# A nanobody against a PdaC domain-containing protein

The surface this nanobody covers on the deacetylase PdaC domain-containing protein from Anoxybacillus combines a helical face with neighboring strands. Hydrophobic patches lie among charged side chains, and the binder reaches them mainly through CDR2 and CDR3.

Target sequence: MFKQRNIWMMVLMLFILTAYSHPLHVTTKQIKYTNELMEVDLNIPIVSGSINQSFQRQVNRLLRKESLDLKREVEKQARENMAISKKEGFPYRLHAAVSNYEVTYNQHGILSIPVTLYGYTGGAHGMTVKVPNNFDFHTGKSLLLSDLFKKGTKYKQVIIDEVIAQIKKKTIYILTTPSLLCKRCRMINLII

Starting nanobody: QVQLVESGGGLVRPGGSLRLSCAASGSISRFSEMGWYRQAPGKQRELVARITSAGITSYADSVKGRFTISRDNAKNAVYLQMNSLKPEDTAVYYCNALRFRFTLLEYWGQGTQVTVSS

Modelled complex:
């Protein structure tokens, strides 16, 4: 019933659809060392597999810069504190810069990679910050928080209401009404 | 320490264009993000557009397709090209820069008035 050409065209179309919808690949480049100033442990995400090669290069530059900027800022403080330690006669405390990431969404051309940045600069404890990263590889742009919601949604109020509810329950901060998310975002675990 | 100075605001008729400039006193290559916010009388300040150090952009829905953000590291400046201006674009426009997302160190300009009126 089907011609051999039609079967190969159907296979080619299916292969194109599956390749086009295939999740992006994320691998780790680790930069790890210790010197007299600090410990460094940067786990940098590297994105591959996009047909949008230009945007992929921009994303990889941004993700690398996020971790390297942490190292540079901690190193700057370490040099200043070493100089003070020598001048005042205090023991120097080894500084630290640590970065990690998690891929929390990778479908429909949308990639979410929260990066956790930890810096220690000689106090009682360090500081940890979670940095959101949300990319749309179809448009070649970053997503604003509003872009994750259907148009016309009062997304600020939705988020405020959700945070209040989660504080009362002392639970994790994940959006519990994914139907308010845009069609391509609905399976995202939005970390508030 | 870092100063941001906006320019290019003014009065324009609906459908007109303006180009805002934000000049920085230091190298913008060290900022993780720069952008434009606006505030109309009696309203909260809202994001208009942002651009990262890698050139990745984002826009508020109300300005997509009409406004374009760009940066010029050699001139230490960020620009906002505003086309097809509407009366609802009337606001004070502020330049914003985020040095590093870990420290949340932000800088703001003093703002430039944009008025869209017949």
């Amino acid at each position: 019933m089907f011609k051999q050409r039609n079967i190969w065209m159907m296979v080619l179309m299916l292969f194109i659809l599956t390749a086009y919808s295939h999740p992006l690949h994320v691998t780790t480049k680790q930069i790890k060392y210790t010197n007299e100033l600090m410990e460094v442990d940067l786990n940098i995400p590297i994105v591959s597999g996009s047909i949008n090669q230009s945007f992929q290069r921009q994303v990889n530059r941004l993700l690398r810069k996020e971790s390297l900027d942490l190292k540079r800022e901690v190193e700057k403080q370490a040099r200043e504190n070493m100089a003070i330690s020598k001048k005042e006669g205090f023991p120097y405390r080894l500084h630290a810069a640590v970065s990690n990431y998690e891929v929390t969404y990778n479908q429909h051309g949308i990639l979410s990679i929260p990066v956790t940045l930890y810096g220690y600069t000689g106090g009682a404890h360090g500081m940890t910050v979670k940095v959101p990263n949300n990319f749309d590889f179809h448009t070649g742009k970053s997503l604003l928080l509003s872009d994750l919601f259907k148009k016309g949604t009062k997304y600020k109020q939705v988020i405020i209401d959700e945070v209040i509810a989660q504080i009362k329950k002392k639970t994790i901060y994940i959006l519990t009404t994914p139907s308010l998310l845009c069609k391509r975002c609905r399976m995202i675990n939005l970390i508030i | 320490q870092v100063q941001l100075v906006e320019s290019g605001g003014g009065l324009v008729r609906p459908g007109g264009s303006l180009r805002l400039s934000c000049a920085a006193s230091g190298s913008i290559s060290r900022f993780s993000e720069m952008g434009w916010y606006r505030q109309a009388p009696g309203k909260q300040r809202e994001l208009v557009a942002r651009i990262t150090s890698a050139g990745i952009t984002s826009y508020a829905d109300s300005v997509k397709g009409r406004f374009t953000i760009s940066r010029d590291n050699a001139k230490n400046a960020v620009y906002l090209q505003m086309n097809s201006l509407k009366p609802e674009d009337t606001a004070v426009y502020y330049c914003n820069a985020l040095r590093f997302r870990f420290t949340l160190l932000e800088y703001w300009g003093q703002g430039t008035q944009v008025t869209v009126s017949s």

Numbering runs sequentially along each chain, without an antibody numbering scheme. All structures and binding effects described here are computed, not measured. Each step is compared with the reference, the best design so far, and every substitution is in the binder.

## Step 1: A54V and F102L

In CDR2, A54 touches target Q58 and L62, with a backbone hydrogen bond to Q58. In CDR3, F102 rests against target L70, L117, Y118, G119, M127 and V129.

The variant is a better predicted binder and becomes the reference. V54 keeps the hydrogen bond and lies against target R61 and L62, while L102 shifts toward target E73, V74 and T121. Either aliphatic side chain could be improving the fit.

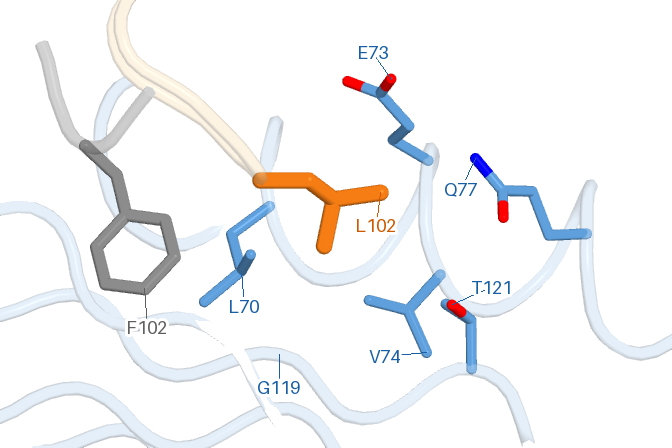
F102L near target L70, E73 and T121, with the old binder overlaid on the new pose (old side chain gray, new orange, target residues blue). Here and below, any dashes link polar atoms that lie close in one sampled model; a bond that most other predictions lack is treated as absent in the text.

## Step 2: S53T and L102F

CDR2 residue S53 contacts target K65, and L102 meets target L70, E73, V74, G119 and T121.

Predicted affinity is essentially unchanged, so the reference stays. T53 still touches K65, and F102 returns to target L117, M127 and V129. This patch appears to accept either hydrophobic residue.

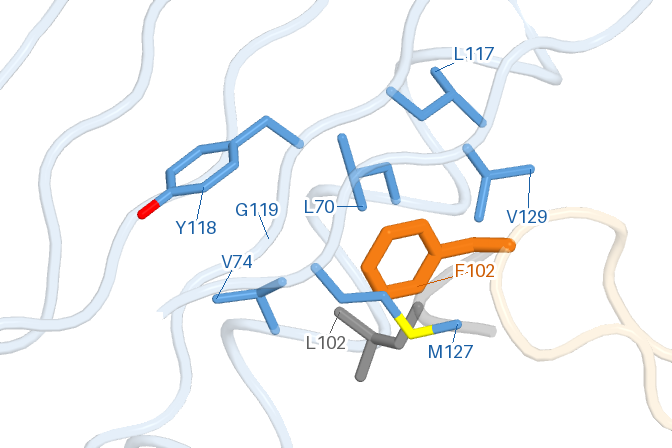
L102F beside target L70, L117, M127 and V129.

## Step 3: G55D and F100R

G55 in CDR2 only grazes target Q58, while F100 in CDR3 lies on target V129 and V131.

The pair is expected to enhance affinity and is carried forward. D55 remains peripheral, and R100 keeps only the V131 contact. These contacts do not explain the gain.

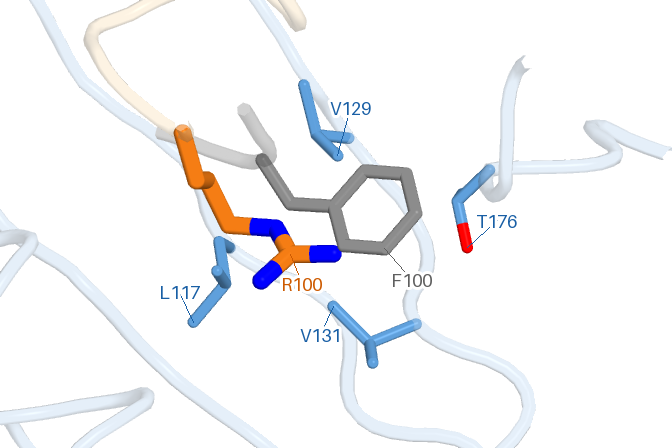
F100R near target L117, V129 and V131.

## Step 4: V54W, T57K and R101K

V54 sits against target R61 and L62. T57 in CDR2 pairs its backbone with target S142, and R101 in CDR3 forms a salt bridge with target E73.

This variant is predicted to bind far more weakly and is dropped. No reliable binding arrangement emerges. Tryptophan may be too bulky against the helix, although either lysine could contribute.

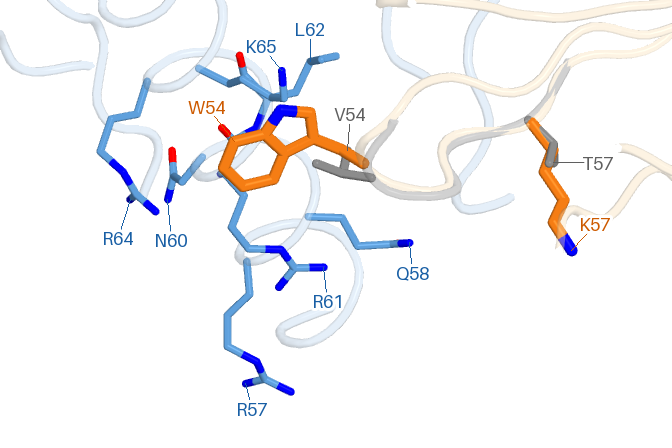
V54W and T57K overlaid on the earlier design's pose, near target Q58, R61 and L62.

## Step 5: D55Q and S58Y

D55 skims target Q58, and S58 in CDR2 contacts target S142 and L144.

A much poorer predicted binder results, and the reference stands. Q55 and Y58 keep the same partners, while CDR3 contacts shift, bringing R100 near the like charge of target K76. The tyrosine ring may crowd this site, but its effect is not isolated.

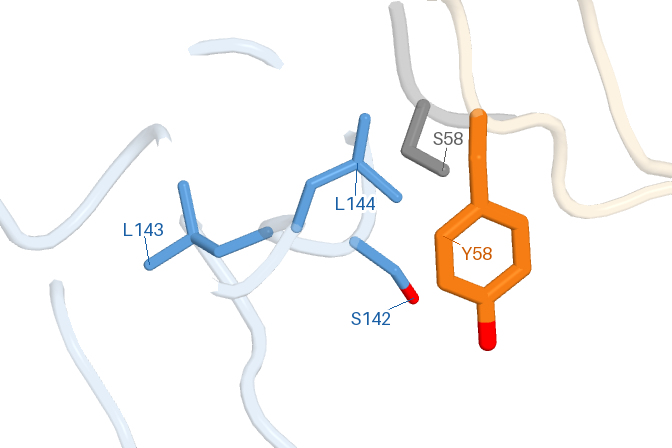
S58Y beside target S142, L143 and L144.

## Step 6: S53D and L98A

S53 lies against target K65, whereas L98 in CDR3 has no lasting target contact.

Together the substitutions are expected to reduce affinity, and neither is kept. D53 forms a salt bridge with K65 but also approaches target D69, so repulsion may offset attraction. A98 makes no steady contact, and binder R100 loses target V131.

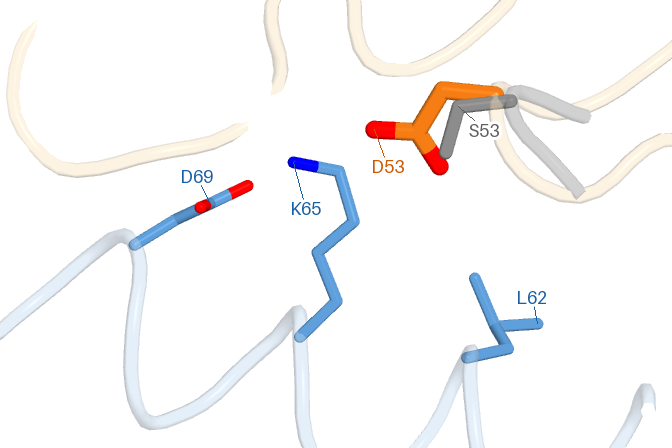
S53D near target L62, K65 and D69.

## Step 7: D55A, L98E and L104M

D55 brushes target Q58, L98 has no stable target partner, and L104 in CDR3 just reaches target V129.

The variant is predicted to bind more weakly and is set aside. A55 stays marginal, and neither E98 nor M104 engages the target steadily. The contacts leave the loss unexplained.

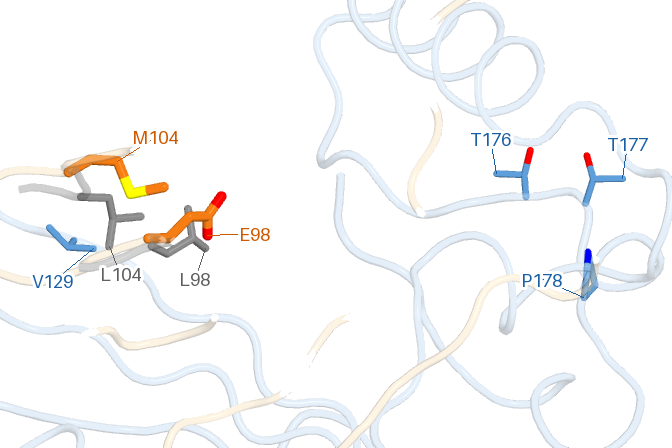
L104M and L98E with target V129, T176, T177 and P178.

## Step 8: V54I and L102P

V54 contacts target R61 and L62, and L102 now rests on target E73, G119 and T121.

Predicted affinity falls sharply, leaving the reference in place. The complex cannot be modelled with confidence. Proline restricts the backbone and lacks an amide hydrogen, so it may distort CDR3, though the larger isoleucine could also matter.

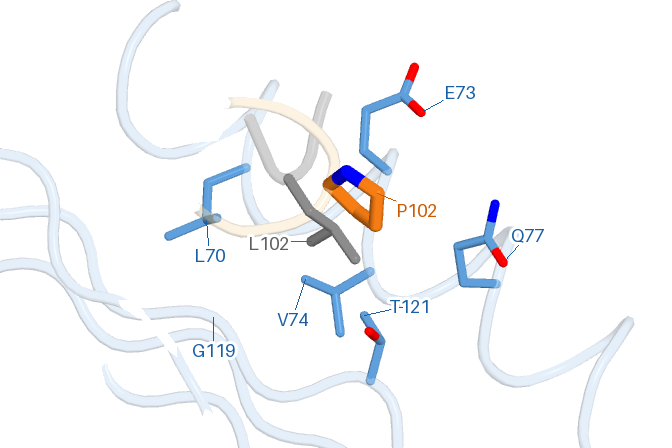
L102P with target L70, E73, G119 and T121.

## Step 9: S58G, R100F and R101G

S58 touches target S142 and L144, R100 touches target V131, and R101 pairs with target E73.

This combination is predicted to bind more tightly and becomes the reference. F100 keeps V131, while both glycines make only glancing contact. The salt bridge disappears, but three hydrogen bonds form: binder R50 and the T57 backbone each bond to target S142, and the L102 backbone bonds to E73. Removing side chains may let both loops settle closer, though no single substitution can be credited.

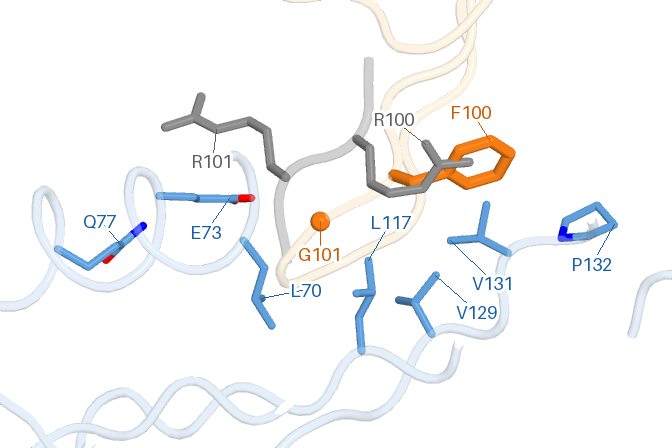
R100F and R101G near target L70, E73, V129 and V131.

## Step 10: V54E, I56L and Y59K

In CDR2, V54 lies on target R61 and L62, and I56 nestles among target F55, Q58, V59, L62 and S142. Binder Y59 grazes target K141 and L144.

The variant is a poorer predicted binder and is not retained. E54 gains a salt bridge with R61, and K59 stays peripheral. L56 reaches target F135 but leaves L62 and S142, and both recently gained bonds to S142 vanish. Leucine's different branching may displace the loop.

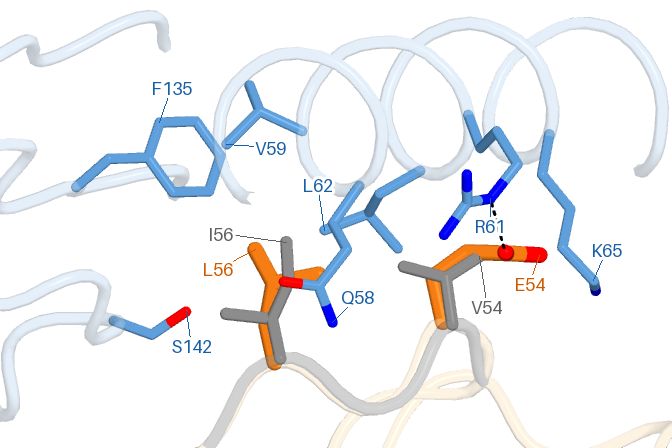
I56L and V54E near target Q58, V59, R61, L62 and F135.

## Step 11: T52V and F100L

T52 in CDR2 contacts target L62, and F100 contacts target V131.

These substitutions are expected to reduce affinity greatly, so the reference holds. Both new residues keep their partners, but binder I56 loses L62 and L102 loses its hydrogen bond to target E73. The threonine hydroxyl or the larger side chain at 100 may help position the loops.

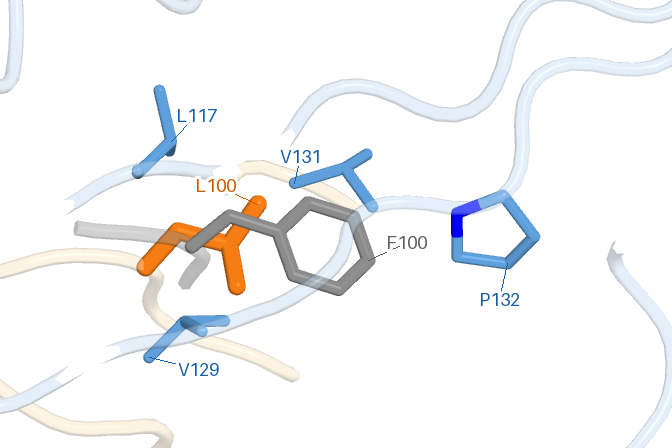
F100L beside target L117, V129, V131 and P132.

## Step 12: S53F and T57D

S53 touches target K65, while T57 hydrogen-bonds to target K141 and S142.

Far weaker binding is predicted, and the variant is discarded. The nanobody adopts a different pose, with F53 on target V131 and P132 and D57 out of steady contact. Added bulk or disrupted hydrogen bonding could each dislodge CDR2.

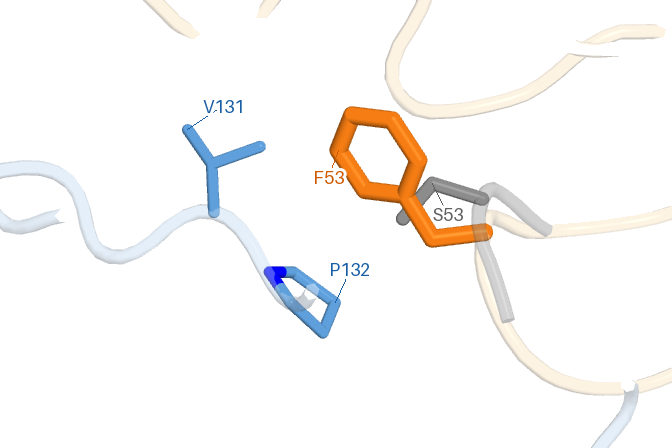
S53F by target V131 and P132, with the old binder overlaid on the new pose.

## Step 13: V54A and G101R

V54 rests on target R61 and L62, and G101 lightly touches target L70, E73, L117 and V129.

The result is a much poorer predicted binder, and it is not adopted. A54 loses R61. R101 forms a salt bridge with target D69, but binder L102 loses its hydrogen bond to E73. The charge pair apparently cannot repay these losses.

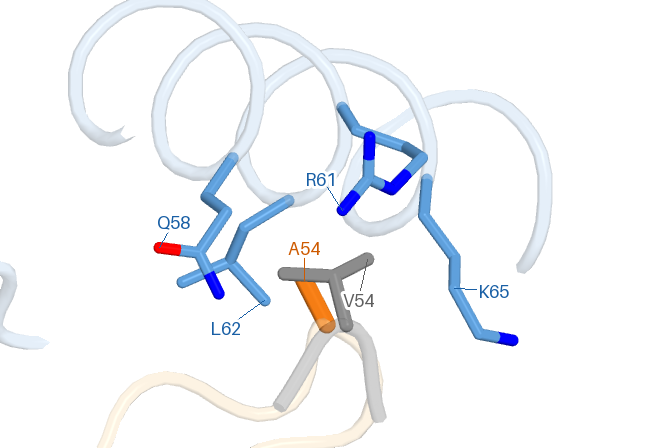
V54A against target Q58, R61 and L62.

## Step 14: G101R and L102F

G101 makes only faint contact, while L102 meets target G119 and T121 and bonds to target E73 through its backbone.

The pair is expected to reduce affinity and is left behind. R101 forms a salt bridge with E73 and F102 contacts more residues, yet the backbone bond is absent. It disappears in both G101R variants, suggesting that glycine helps seat this loop.

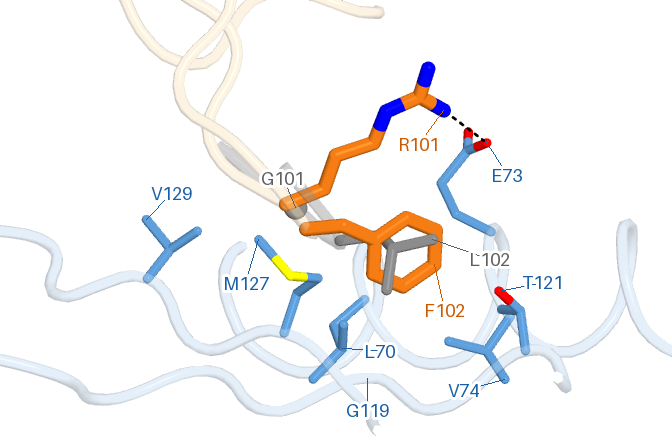
L102F and G101R near target L70, E73, T121 and M127.

## Step 15: Y59W and L102N

Binder Y59 skims target K141 and L144, and L102 contacts target E73, G119 and T121.

This variant is predicted to bind much more weakly, and the reference is unchanged. W59 rests on K141, while N102 leaves its site for target V129. A polar amide probably suits the largely nonpolar patch poorly, although tryptophan may contribute to the loss.

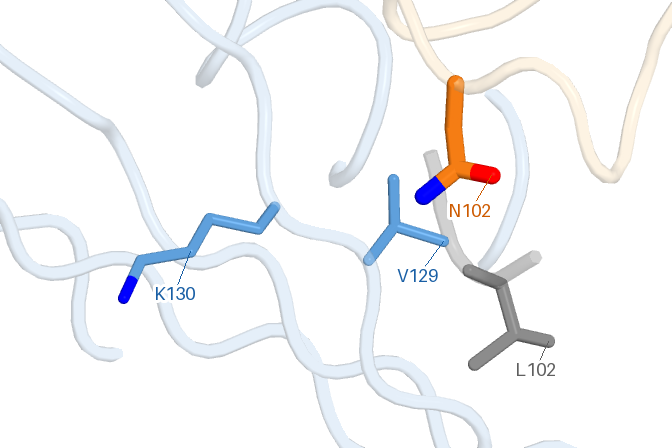
L102N near target V129 and K130, with the old binder overlaid on the new pose.

## What this target wants

The best design comes from step 9 and carries A54V, G55D, S58G, R101G and F102L. It is a far better predicted binder than the starting nanobody, with a confidently modelled interface.

Its sequence: QVQLVESGGGLVRPGGSLRLSCAASGSISRFSEMGWYRQAPGKQRELVARITSVDITGYADSVKGRFTISRDNAKNAVYLQMNSLKPEDTAVYYCNALRFGLTLLEYWGQGTQVTVSS

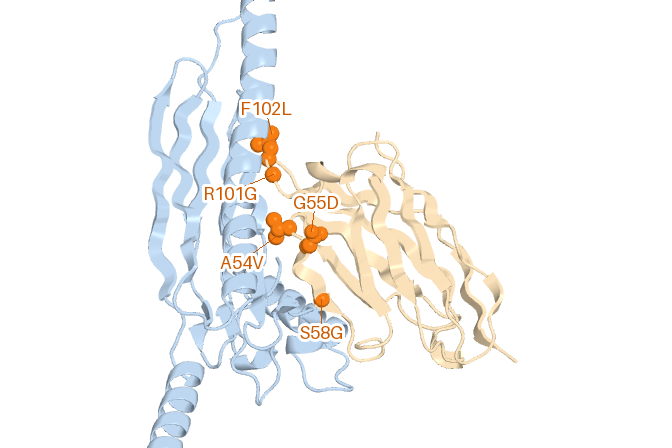
The final complex, with the target pale blue, the binder pale orange and side chains that differ from the start as orange spheres.

The predictions favor compact hydrophobic residues against the target's helical face: binder V54 on target R61 and L62, and I56 among target F55, V59 and L62. They favor keeping T52 and a small neutral residue at binder position 53. Binder R50 and T57 supply hydrogen bonds to target S142, with glycine at binder position 58 apparently leaving them room.

In CDR3, the favored combination is F100 on target V131, glycine at 101, and leucine at 102 against target E73, G119 and T121, where phenylalanine is sometimes tolerated.

Because substitutions came in groups, these preferences remain inferences. The predictions argue against large aromatics at binder positions 53, 54 and 58, proline or asparagine at 102, and salt bridges gained at the expense of close packing and backbone hydrogen bonds.